# Residue replacements in an antibody Fv directed at A-type ATP synthase subunit F

An arginine on a helix, ringed by the antibody's VL loops in the starting model, was the most distinctive residue of the site on A-type ATP synthase subunit F from Methanomicrobia. The VH loops lay along a nearby strand and a second helix. All structures and effects on binding were computed, not measured, and reflect how a structure prediction model judged the interface.

Target sequence: MSSMKMAVIGDSDTVSGFRLGGVTRSYVVKVADPIDGVLKELIADEMVGVIAVTERLADANRSAIDEANKNKKGVTPILVEIPDKSGPIAREVDPLKALIKSAIGVEI

Starting Fv: VH: QVQLQQSGPRLVRPSQTLSLTCAISGDSSSSSYAYRSWIRQSPSRGLEWLGRTNPFLSSSDDYAVSVKSRITVNPDTSRNQFTLQLNSVTPEDTALYYCARGGGHLGGIMGLFEYWGQGTLVTVSS VL: QSALTQPASVSGSPGQSITISCTGTSSDIGGQNDVSWYQQHPDKAPKVLLYEVSERPSGVSSRFSGSKSGNTASLTISGLQAEDQADYHCSSLAVDLEVVFGGGTKLTVL

Computed backbone of the complex, before any changes:
């Protein structure tokens, strides 16, 4: 079982919540910001196993998400889309980490 | 090899604006989403983070509460540079000023300063 | 602005191991993993030794290791060498995204 990291791309509230769950690789962005460069940088980081992107950002960057999935060299990093709801952020990180661990054996 | 080169005046009078520039060279950093920061060091306060910018993300600028009302950090992607502007300086702003950047593939780690400039000692006095 | 608390000085002999502590709060060290350590020789810029509590950048000796427990992070230097004599700074990215530094620790190698 490899020890891989999670990254998060989202609004500041989402980023802050994921950081409380131990995530350090983070980008605070607005919906108008293109994220293709951020995705390329994170995909090149061999320690990153999961990239979480908020739903609105993913919708605004659908082609970049699709292209990143086509161009990655292996199963990881897994791109997941998450709600950008303002609810308790630690709950979103903990269930997501558990689901990913159980599904592919990557501990974040 | 990534290098950060600082420039700007070393003497500034009280109430004026302190302006420093940091130029990044040595890789294809125009494609890097690493955060750029200004940090200062004084005997009384040690290392003190002042603010950050990410030149490719419009929501990226954050400033330390202690200077937030007086500071601006501006990127210049065409020259691969970024600047510090600190308004209304007092002698308490006398310090050794550093620019810093995050790592390549570590750019999303906002609290990491992998590359540092050489430092500029700025004295604020009349 | 909360400063992280470090001992003002520590000392050790060549070949020994030493540990430098860095204590913050649940809003910084205790609340997240963005903890870094920097070495600074006189008249030089800081150089990163560790990030994410315990990760070493390429080129940093495995003699430097890090950990944290609760609100306290620790830097351990094993096999102490004369060139390790320097100032050491911890930092954390707090939950409000402000970076805070410790006051620094002067390491003397006797």
């Amino acid at each position: 079982m490899s020890s891989m990291k999670m990254a998060v791309i989202g609004d500041s509230d989402t980023v802050s919540g994921f950081r409380l769950g131990g995530v350090t690789r983070s980008y605070v962005v607005k919906v108008a910001d293109p994220i293709d460069g951020v995705l390329k940088e994170l995909i090149a980081d061999e320690m990153v196993g999961v990239i979480a992107v908020t739903e609105r950002l993913a919708d605004a960057n659908r082609s970049a998400i699709d292209e990143a999935n086509k161009n990655k060299k292996g199963v990881t990093p897994i791109l997941v889309e998450i709600p950008d709801k303002s609810g308790p952020i630690a709950r979103e990180v903990d269930p997501l980490k558990a689901l990913i661990k159980s599904a592919i054996g990557v501990e974040i | 090899q990534v290098q950060l080169q600082q420039s700007g005046p070393r003497l500034v009078r009280p109430s004026q604006t302190l302006s420093l520039t940091c130029a990044i060279s040595g890789d294809s950093s125009s494609s890097s989403y690493a955060y750029r920061s200004w940090i200062r060091q004084s005997p009384s306060r040690g290392l003190e983070w002042l603010g950050r910018t990410n030149p490719f993300l419009s929501s990226s600028d954050d400033y330390a509460v202690s200077v937030k009302s007086r500071i601006t950090v501006n990127p210049d992607t065409s020259r691969n540079q970024f600047t510090l502007q600190l308004n209304s300086v007092t002698p308490e702003d006398t310090a050794l000023y550093y620019c810093a950047r995050g790592g390549g593939h570590l750019g999303g780690i906002m609290g990491l300063f992998e590359y540092w400039g050489q430092g500029t000692l700025v004295t604020v006095s009349s | 602005q909360s400063a992280l608390t470090q001992p003002a000085s520590v000392s050790g002999s060549p070949g020994q191991s030493i540990t430098i502590s860095c204590t913050g709060t649940s809003s910084d060290i205790g609340g997240q993993n963005d903890v870094s350590w920097y070495q600074q020789h006189p008249d030089k810029a800081p150089k990163v030794l560790l990030y994410e509590v315990s990760e070493r950048p390429s080129g940093v000796s495995s003699r430097f290791s890090g950990s944290k427990s609760g609100n306290t992070a620790s830097l351990t230097i094993s096999g102490l060498q004369a060139e390790d004599q320097a100032d050491y700074h911890c930092s954390s990215l707090a939950v409000d995204l402000e970076v805070v530094f410790g006051g620094g620790t002067k390491l003397t190698v006797l």

Numbering is sequential along each chain. Antibody residues carry the label VH or VL, and unlabelled residues belong to the target.

1. VH Tyr33 to Arg, together with VH Leu57 to Val, was computed to be strongly unfavorable relative to the starting Fv. VH Tyr33 had rested against the target helix at Gly37 and Val38, with a backbone hydrogen bond to Glu41, while VH Leu57 had covered Tyr27 and Val29. The variant could not be placed reliably. Lost hydrophobic packing was a plausible cause, although neither replacement was isolated.

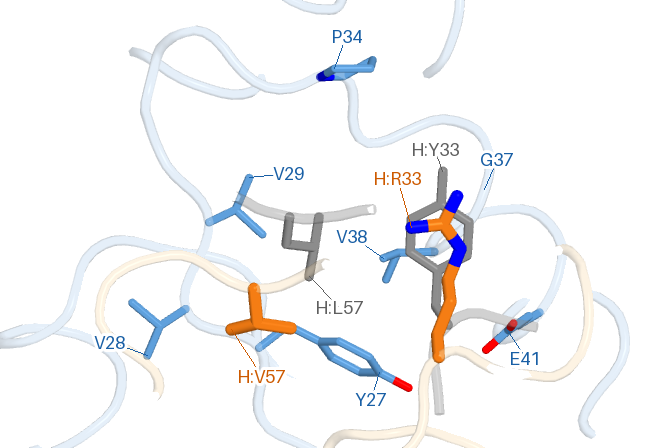
VH Tyr33 to Arg and VH Leu57 to Val near Tyr27, Val29, Val38 and Glu41, with old side chains gray, new ones orange and target residues blue. The close-ups each come from a single predicted structure, whose polar contacts are dashed; some don't hold up in repeat predictions, and the text doesn't count them.

2. VL Asp34 to Met ranked far worse than the running best. The aspartate had formed a salt bridge with Arg19 and leaned on Thr24. No dependable pose emerged for methionine, but an uncharged side chain cannot form that bridge, which probably accounted for the decline.

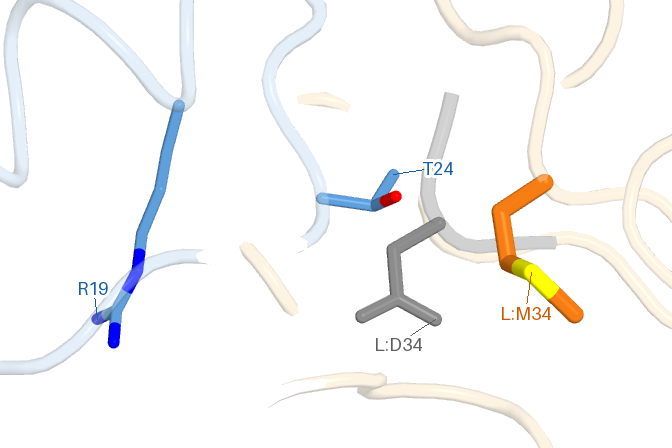
VL Asp34 to Met beside Arg19 and Thr24.

3. VH Gly108 to Ile gave a much poorer predicted binder. The glycine backbone had hydrogen-bonded to Tyr27 and to the backbone of Ser26. The new contacts were uncertain, but a bulky, β-branched residue may have prevented such a close approach to the target strand.

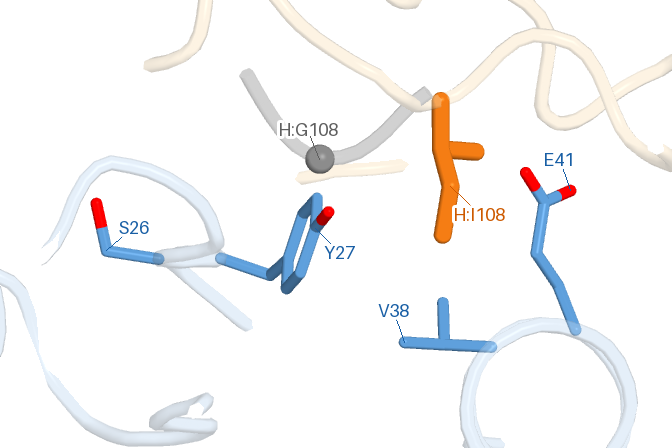
VH Gly108 to Ile with Ser26, Tyr27, Val38 and Glu41.

4. For VH Tyr33 to Phe with VL Tyr51 to Asp, the predicted effect was strongly negative. Phenylalanine kept the ring that had met Gly37 and Val38 but lacked the hydroxyl, and the framework residue VL Tyr51 had only grazed Arg25. These contacts did not explain so large a decline, and the variant's pose was too uncertain to interpret.

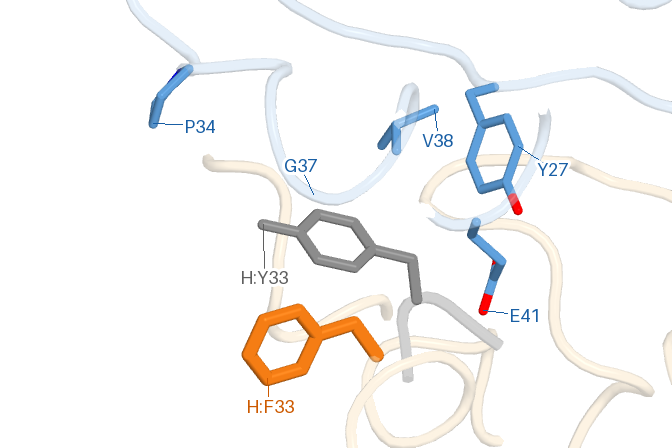
VH Tyr33 to Phe, laid onto the earlier design's pose, near Gly37, Val38 and Glu41.

5. VH Ile109 to Ser and VL Gly31 to Met were jointly predicted to be deleterious. The isoleucine had packed against Arg25, whereas the glycine had lain at the fringe of Arg19 and Leu20. Serine may have offered too little nonpolar surface, or methionine too much bulk. The two could not be separated, and the new arrangement was unresolved.

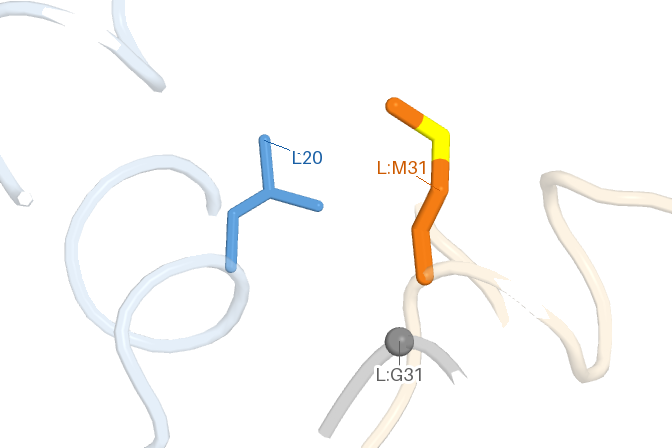
VL Gly31 to Met next to Leu20.

6. VH Ile109 to Glu, made alone, ranked far worse. A carboxylate might have seemed a natural partner for Arg25, yet no credible complex was obtained. Together with the preceding round, this suggested that the position needed a nonpolar side chain more than a complementary charge.

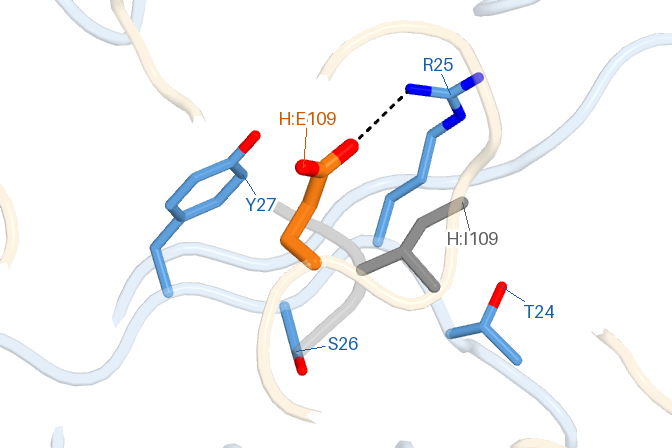
VH Ile109 to Glu alongside Thr24, Arg25, Ser26 and Tyr27.

7. Combining VH Ser58 to Phe with VL Glu52 to Tyr was computed to be highly unfavorable. The serine had hydrogen-bonded to Asp33 through both backbone and side chain. The glutamate had formed salt bridges with Lys5 and Arg25 and a hydrogen bond with Thr24. The aromatic residues could not be located with confidence, and removing either the small hydroxyl side chain or the charge could have been responsible.

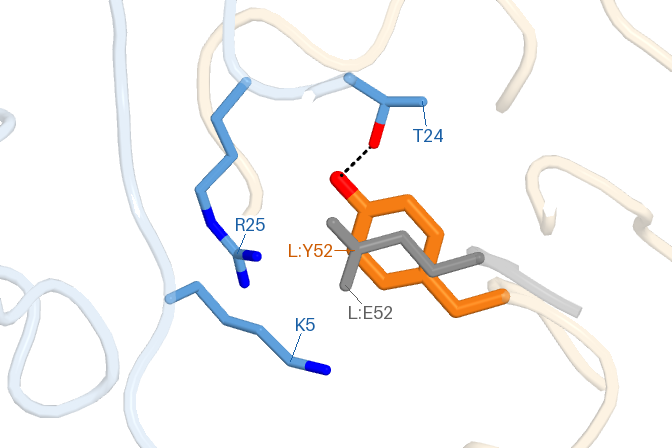
VL Glu52 to Tyr with Lys5, Thr24 and Arg25.

8. VL Gln32 to Glu was predicted to be strongly deleterious. The glutamine had lain against Arg19 and hydrogen-bonded to it, while the variant had no trustworthy pose. Because the two side chains are almost the same size, the likelier causes were loss of the amide donor or excess negative charge near VL Asp34, which already paired with that arginine.

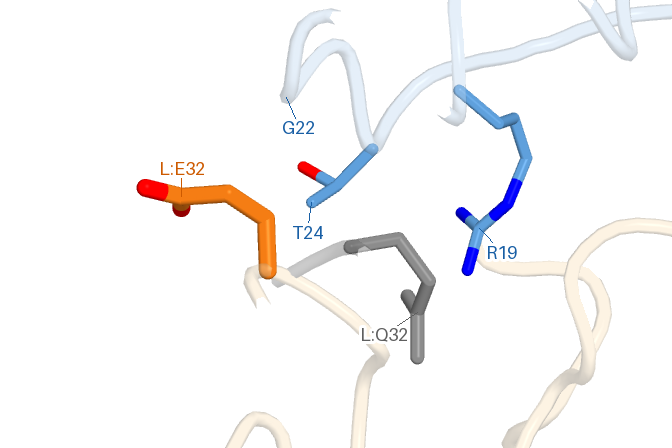
VL Gln32 to Glu near Arg19, Gly22 and Thr24.

9. VH Ser32 to Tyr plus VH Leu57 to Lys produced a poorer predicted binder. The serine had scarcely reached Glu41, and the leucine had sat on Tyr27 and Val29. The new contacts remained undefined. A charge on that hydrophobic patch may have been costly, but a contribution from the tyrosine could not be excluded.

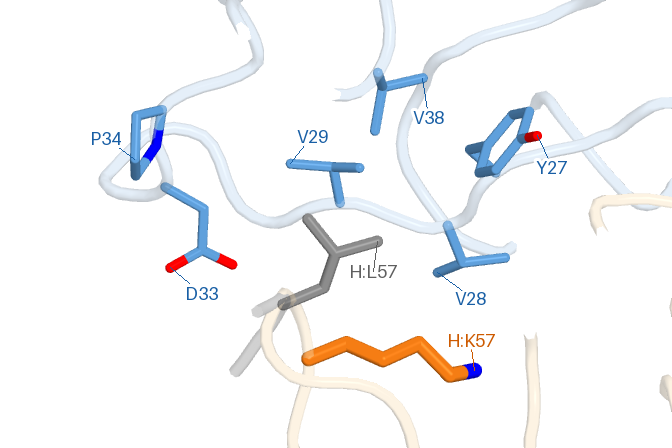
VH Leu57 to Lys near Tyr27, Val29, Asp33 and Val38.

10. VL Gly31 to Thr was predicted to be about neutral and was not carried forward. Like glycine, threonine made only glancing contact with Arg19 and Leu20. This peripheral position apparently had room for a small side chain but gained nothing from it.

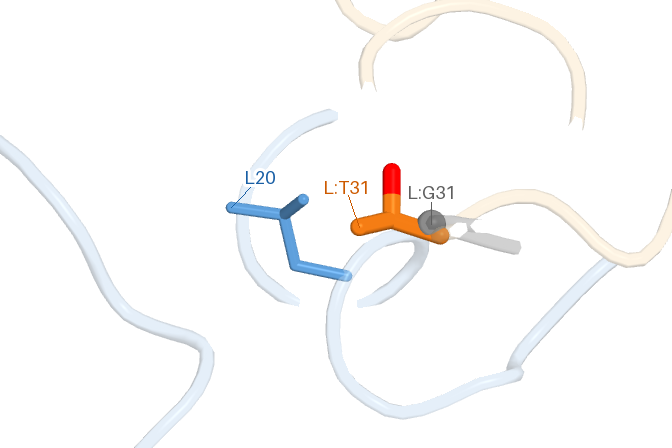
VL Gly31 to Thr next to Leu20.

11. With VH Gly107 to Trp and VH Gly108 to His, the Fv ranked far worse. VH Gly107 had brushed Tyr27 and Glu41, and its neighbor had supplied backbone hydrogen bonds to the strand. No reliable placement was found. Rings in place of glycines probably crowded the strand or altered the shape of the CDR-H3 loop.

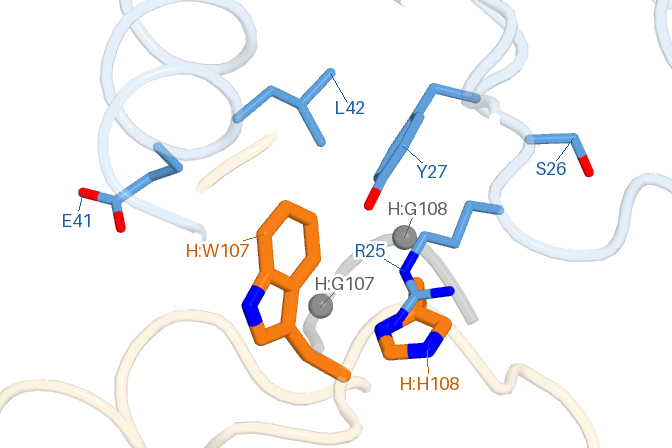
VH Gly107 to Trp and VH Gly108 to His with Ser26, Tyr27 and Glu41.

12. VH Leu106 to Tyr, paired with VH Gly108 to Lys, had a large negative predicted effect. The leucine had been in marginal contact with Arg25 and Asp45, and the variant's interface could not be defined. The result matched rounds 3 and 11, which pointed to bulk at VH position 108 as a shared cause and left the tyrosine's role open.

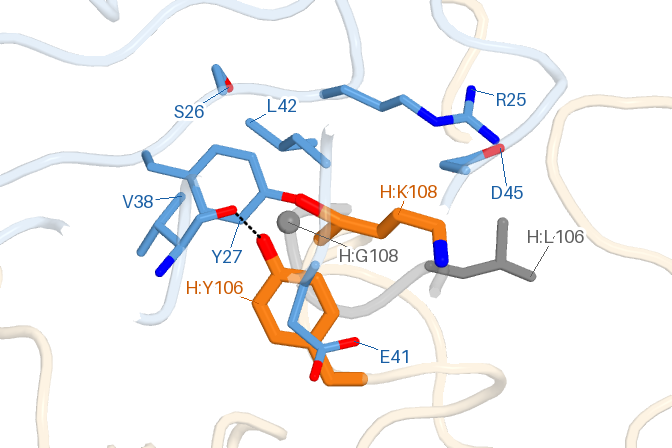
VH Leu106 to Tyr and VH Gly108 to Lys near Arg25, Ser26, Tyr27 and Asp45.

13. VL Val95 to Ile was computed to be favorable, and this variant succeeded the starting Fv as the running best. Isoleucine retained the valine's backbone hydrogen bond to Ser16 and its contact with Leu20, and also packed against Ser16. The extra carbon seemed to fill space along the helix while preserving the β-branched, nonpolar character of the position.

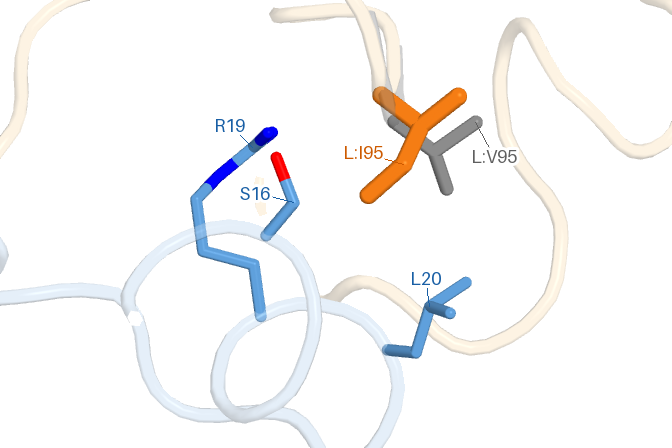
VL Val95 to Ile with Ser16, Arg19 and Leu20.

14. VH Ser59 to Gly with VL Asn33 to Gly ranked worse than the new running best. The serine had packed against Val29 and Lys30 and hydrogen-bonded to Asp33 and the backbones of Val28 and Lys30, whereas glycine made only a backbone bond to Asp33. In VL, the asparagine's hydrogen bond to the Gly22 backbone gave way to a faint contact with Thr24. These losses presumably outweighed new packing between VL Glu55 and Met47, and neither replacement was kept.

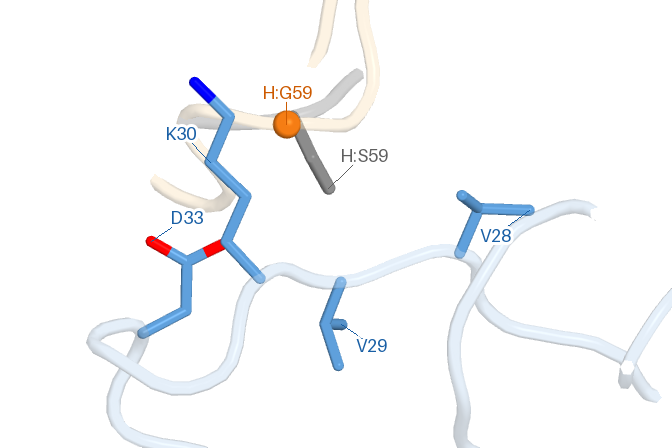
VH Ser59 to Gly beside Val28, Val29, Lys30 and Asp33.

15. VH Gly107 to Ala and VH Met110 to Asn together gave a better predicted binder, and both were carried forward. Alanine settled against Tyr27, which glycine had barely reached, while asparagine gave up the methionine's packing on Ser26 and found no stable partner. The loop's other contacts shifted as well. VH Gly108 lost its bonds to Ser26 and Tyr27, VH Ile109 left Arg25 and took over the backbone pairing with Ser26, and VH His105 gained packing and a hydrogen bond with Arg25. The benefit may have come from this rearrangement and could not be assigned to either replacement alone.

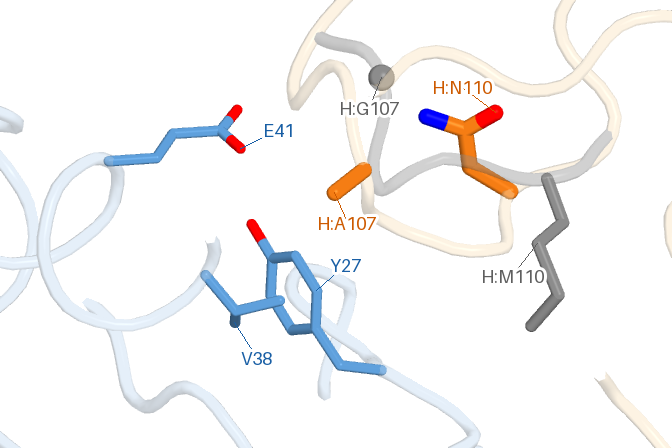
VH Gly107 to Ala and VH Met110 to Asn near Tyr27, Val38 and Glu41, with the old Fv laid onto the new pose.

16. For VH Phe56 to His with VH His105 to Asp, the predicted effect was negative. The phenylalanine's light contact with Pro34 disappeared, and aspartate lost the hold that VH His105 had on Arg25, merely skirting Glu41, where like charges may have repelled. VL Gln32 also lost its backbone bond to Arg19. Gains elsewhere, including a hydrogen bond from VL Glu52 to Thr24 and packing of VL Leu97 against Arg19, evidently did not compensate.

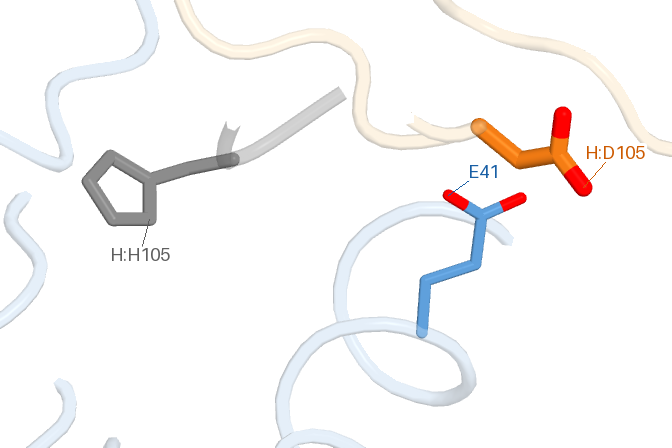
VH His105 to Asp near Glu41, with the old Fv laid onto the new pose.

The best design overall came from round 15 and carried VL Val95 to Ile, VH Gly107 to Ala and VH Met110 to Asn. It ranked far better than the starting Fv, and its interface was predicted with moderate confidence.

Final Fv: VH: QVQLQQSGPRLVRPSQTLSLTCAISGDSSSSSYAYRSWIRQSPSRGLEWLGRTNPFLSSSDDYAVSVKSRITVNPDTSRNQFTLQLNSVTPEDTALYYCARGGGHLAGINGLFEYWGQGTLVTVSS VL: QSALTQPASVSGSPGQSITISCTGTSSDIGGQNDVSWYQQHPDKAPKVLLYEVSERPSGVSSRFSGSKSGNTASLTISGLQAEDQADYHCSSLAIDLEVVFGGGTKLTVL

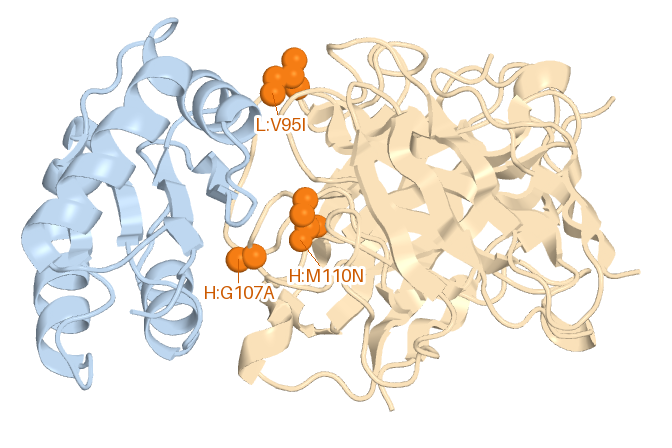
The whole final complex, with the target pale blue, the Fv pale orange and side chains that differ from the start as orange spheres.

Around Arg19, the predictions favored a salt bridge from VL Asp34, a neutral amide at VL Gln32, and backbone hydrogen bonds from VL Gln32, VL Leu93 and VL Ala94. On the same helix, they preferred isoleucine to valine at VL position 95, against Ser16 and Leu20. Along Arg25 to Tyr27, they favored glycine at VH position 108 and a nonpolar VH Ile109. Less direct evidence, from paired replacements, supported a small VH Ala107 alongside VH Asn110, histidine at VH position 105 and acidic VL Glu52 for Arg25, hydroxyls at VH Ser58 and VH Ser59 near Asp33, and hydrophobic cover from VH Tyr33 and VH Leu57. The predictions disfavored bulk at VH position 108, removal of existing salt bridges, and new acidic residues beside the target's arginines, where proximity to a positive charge was not enough.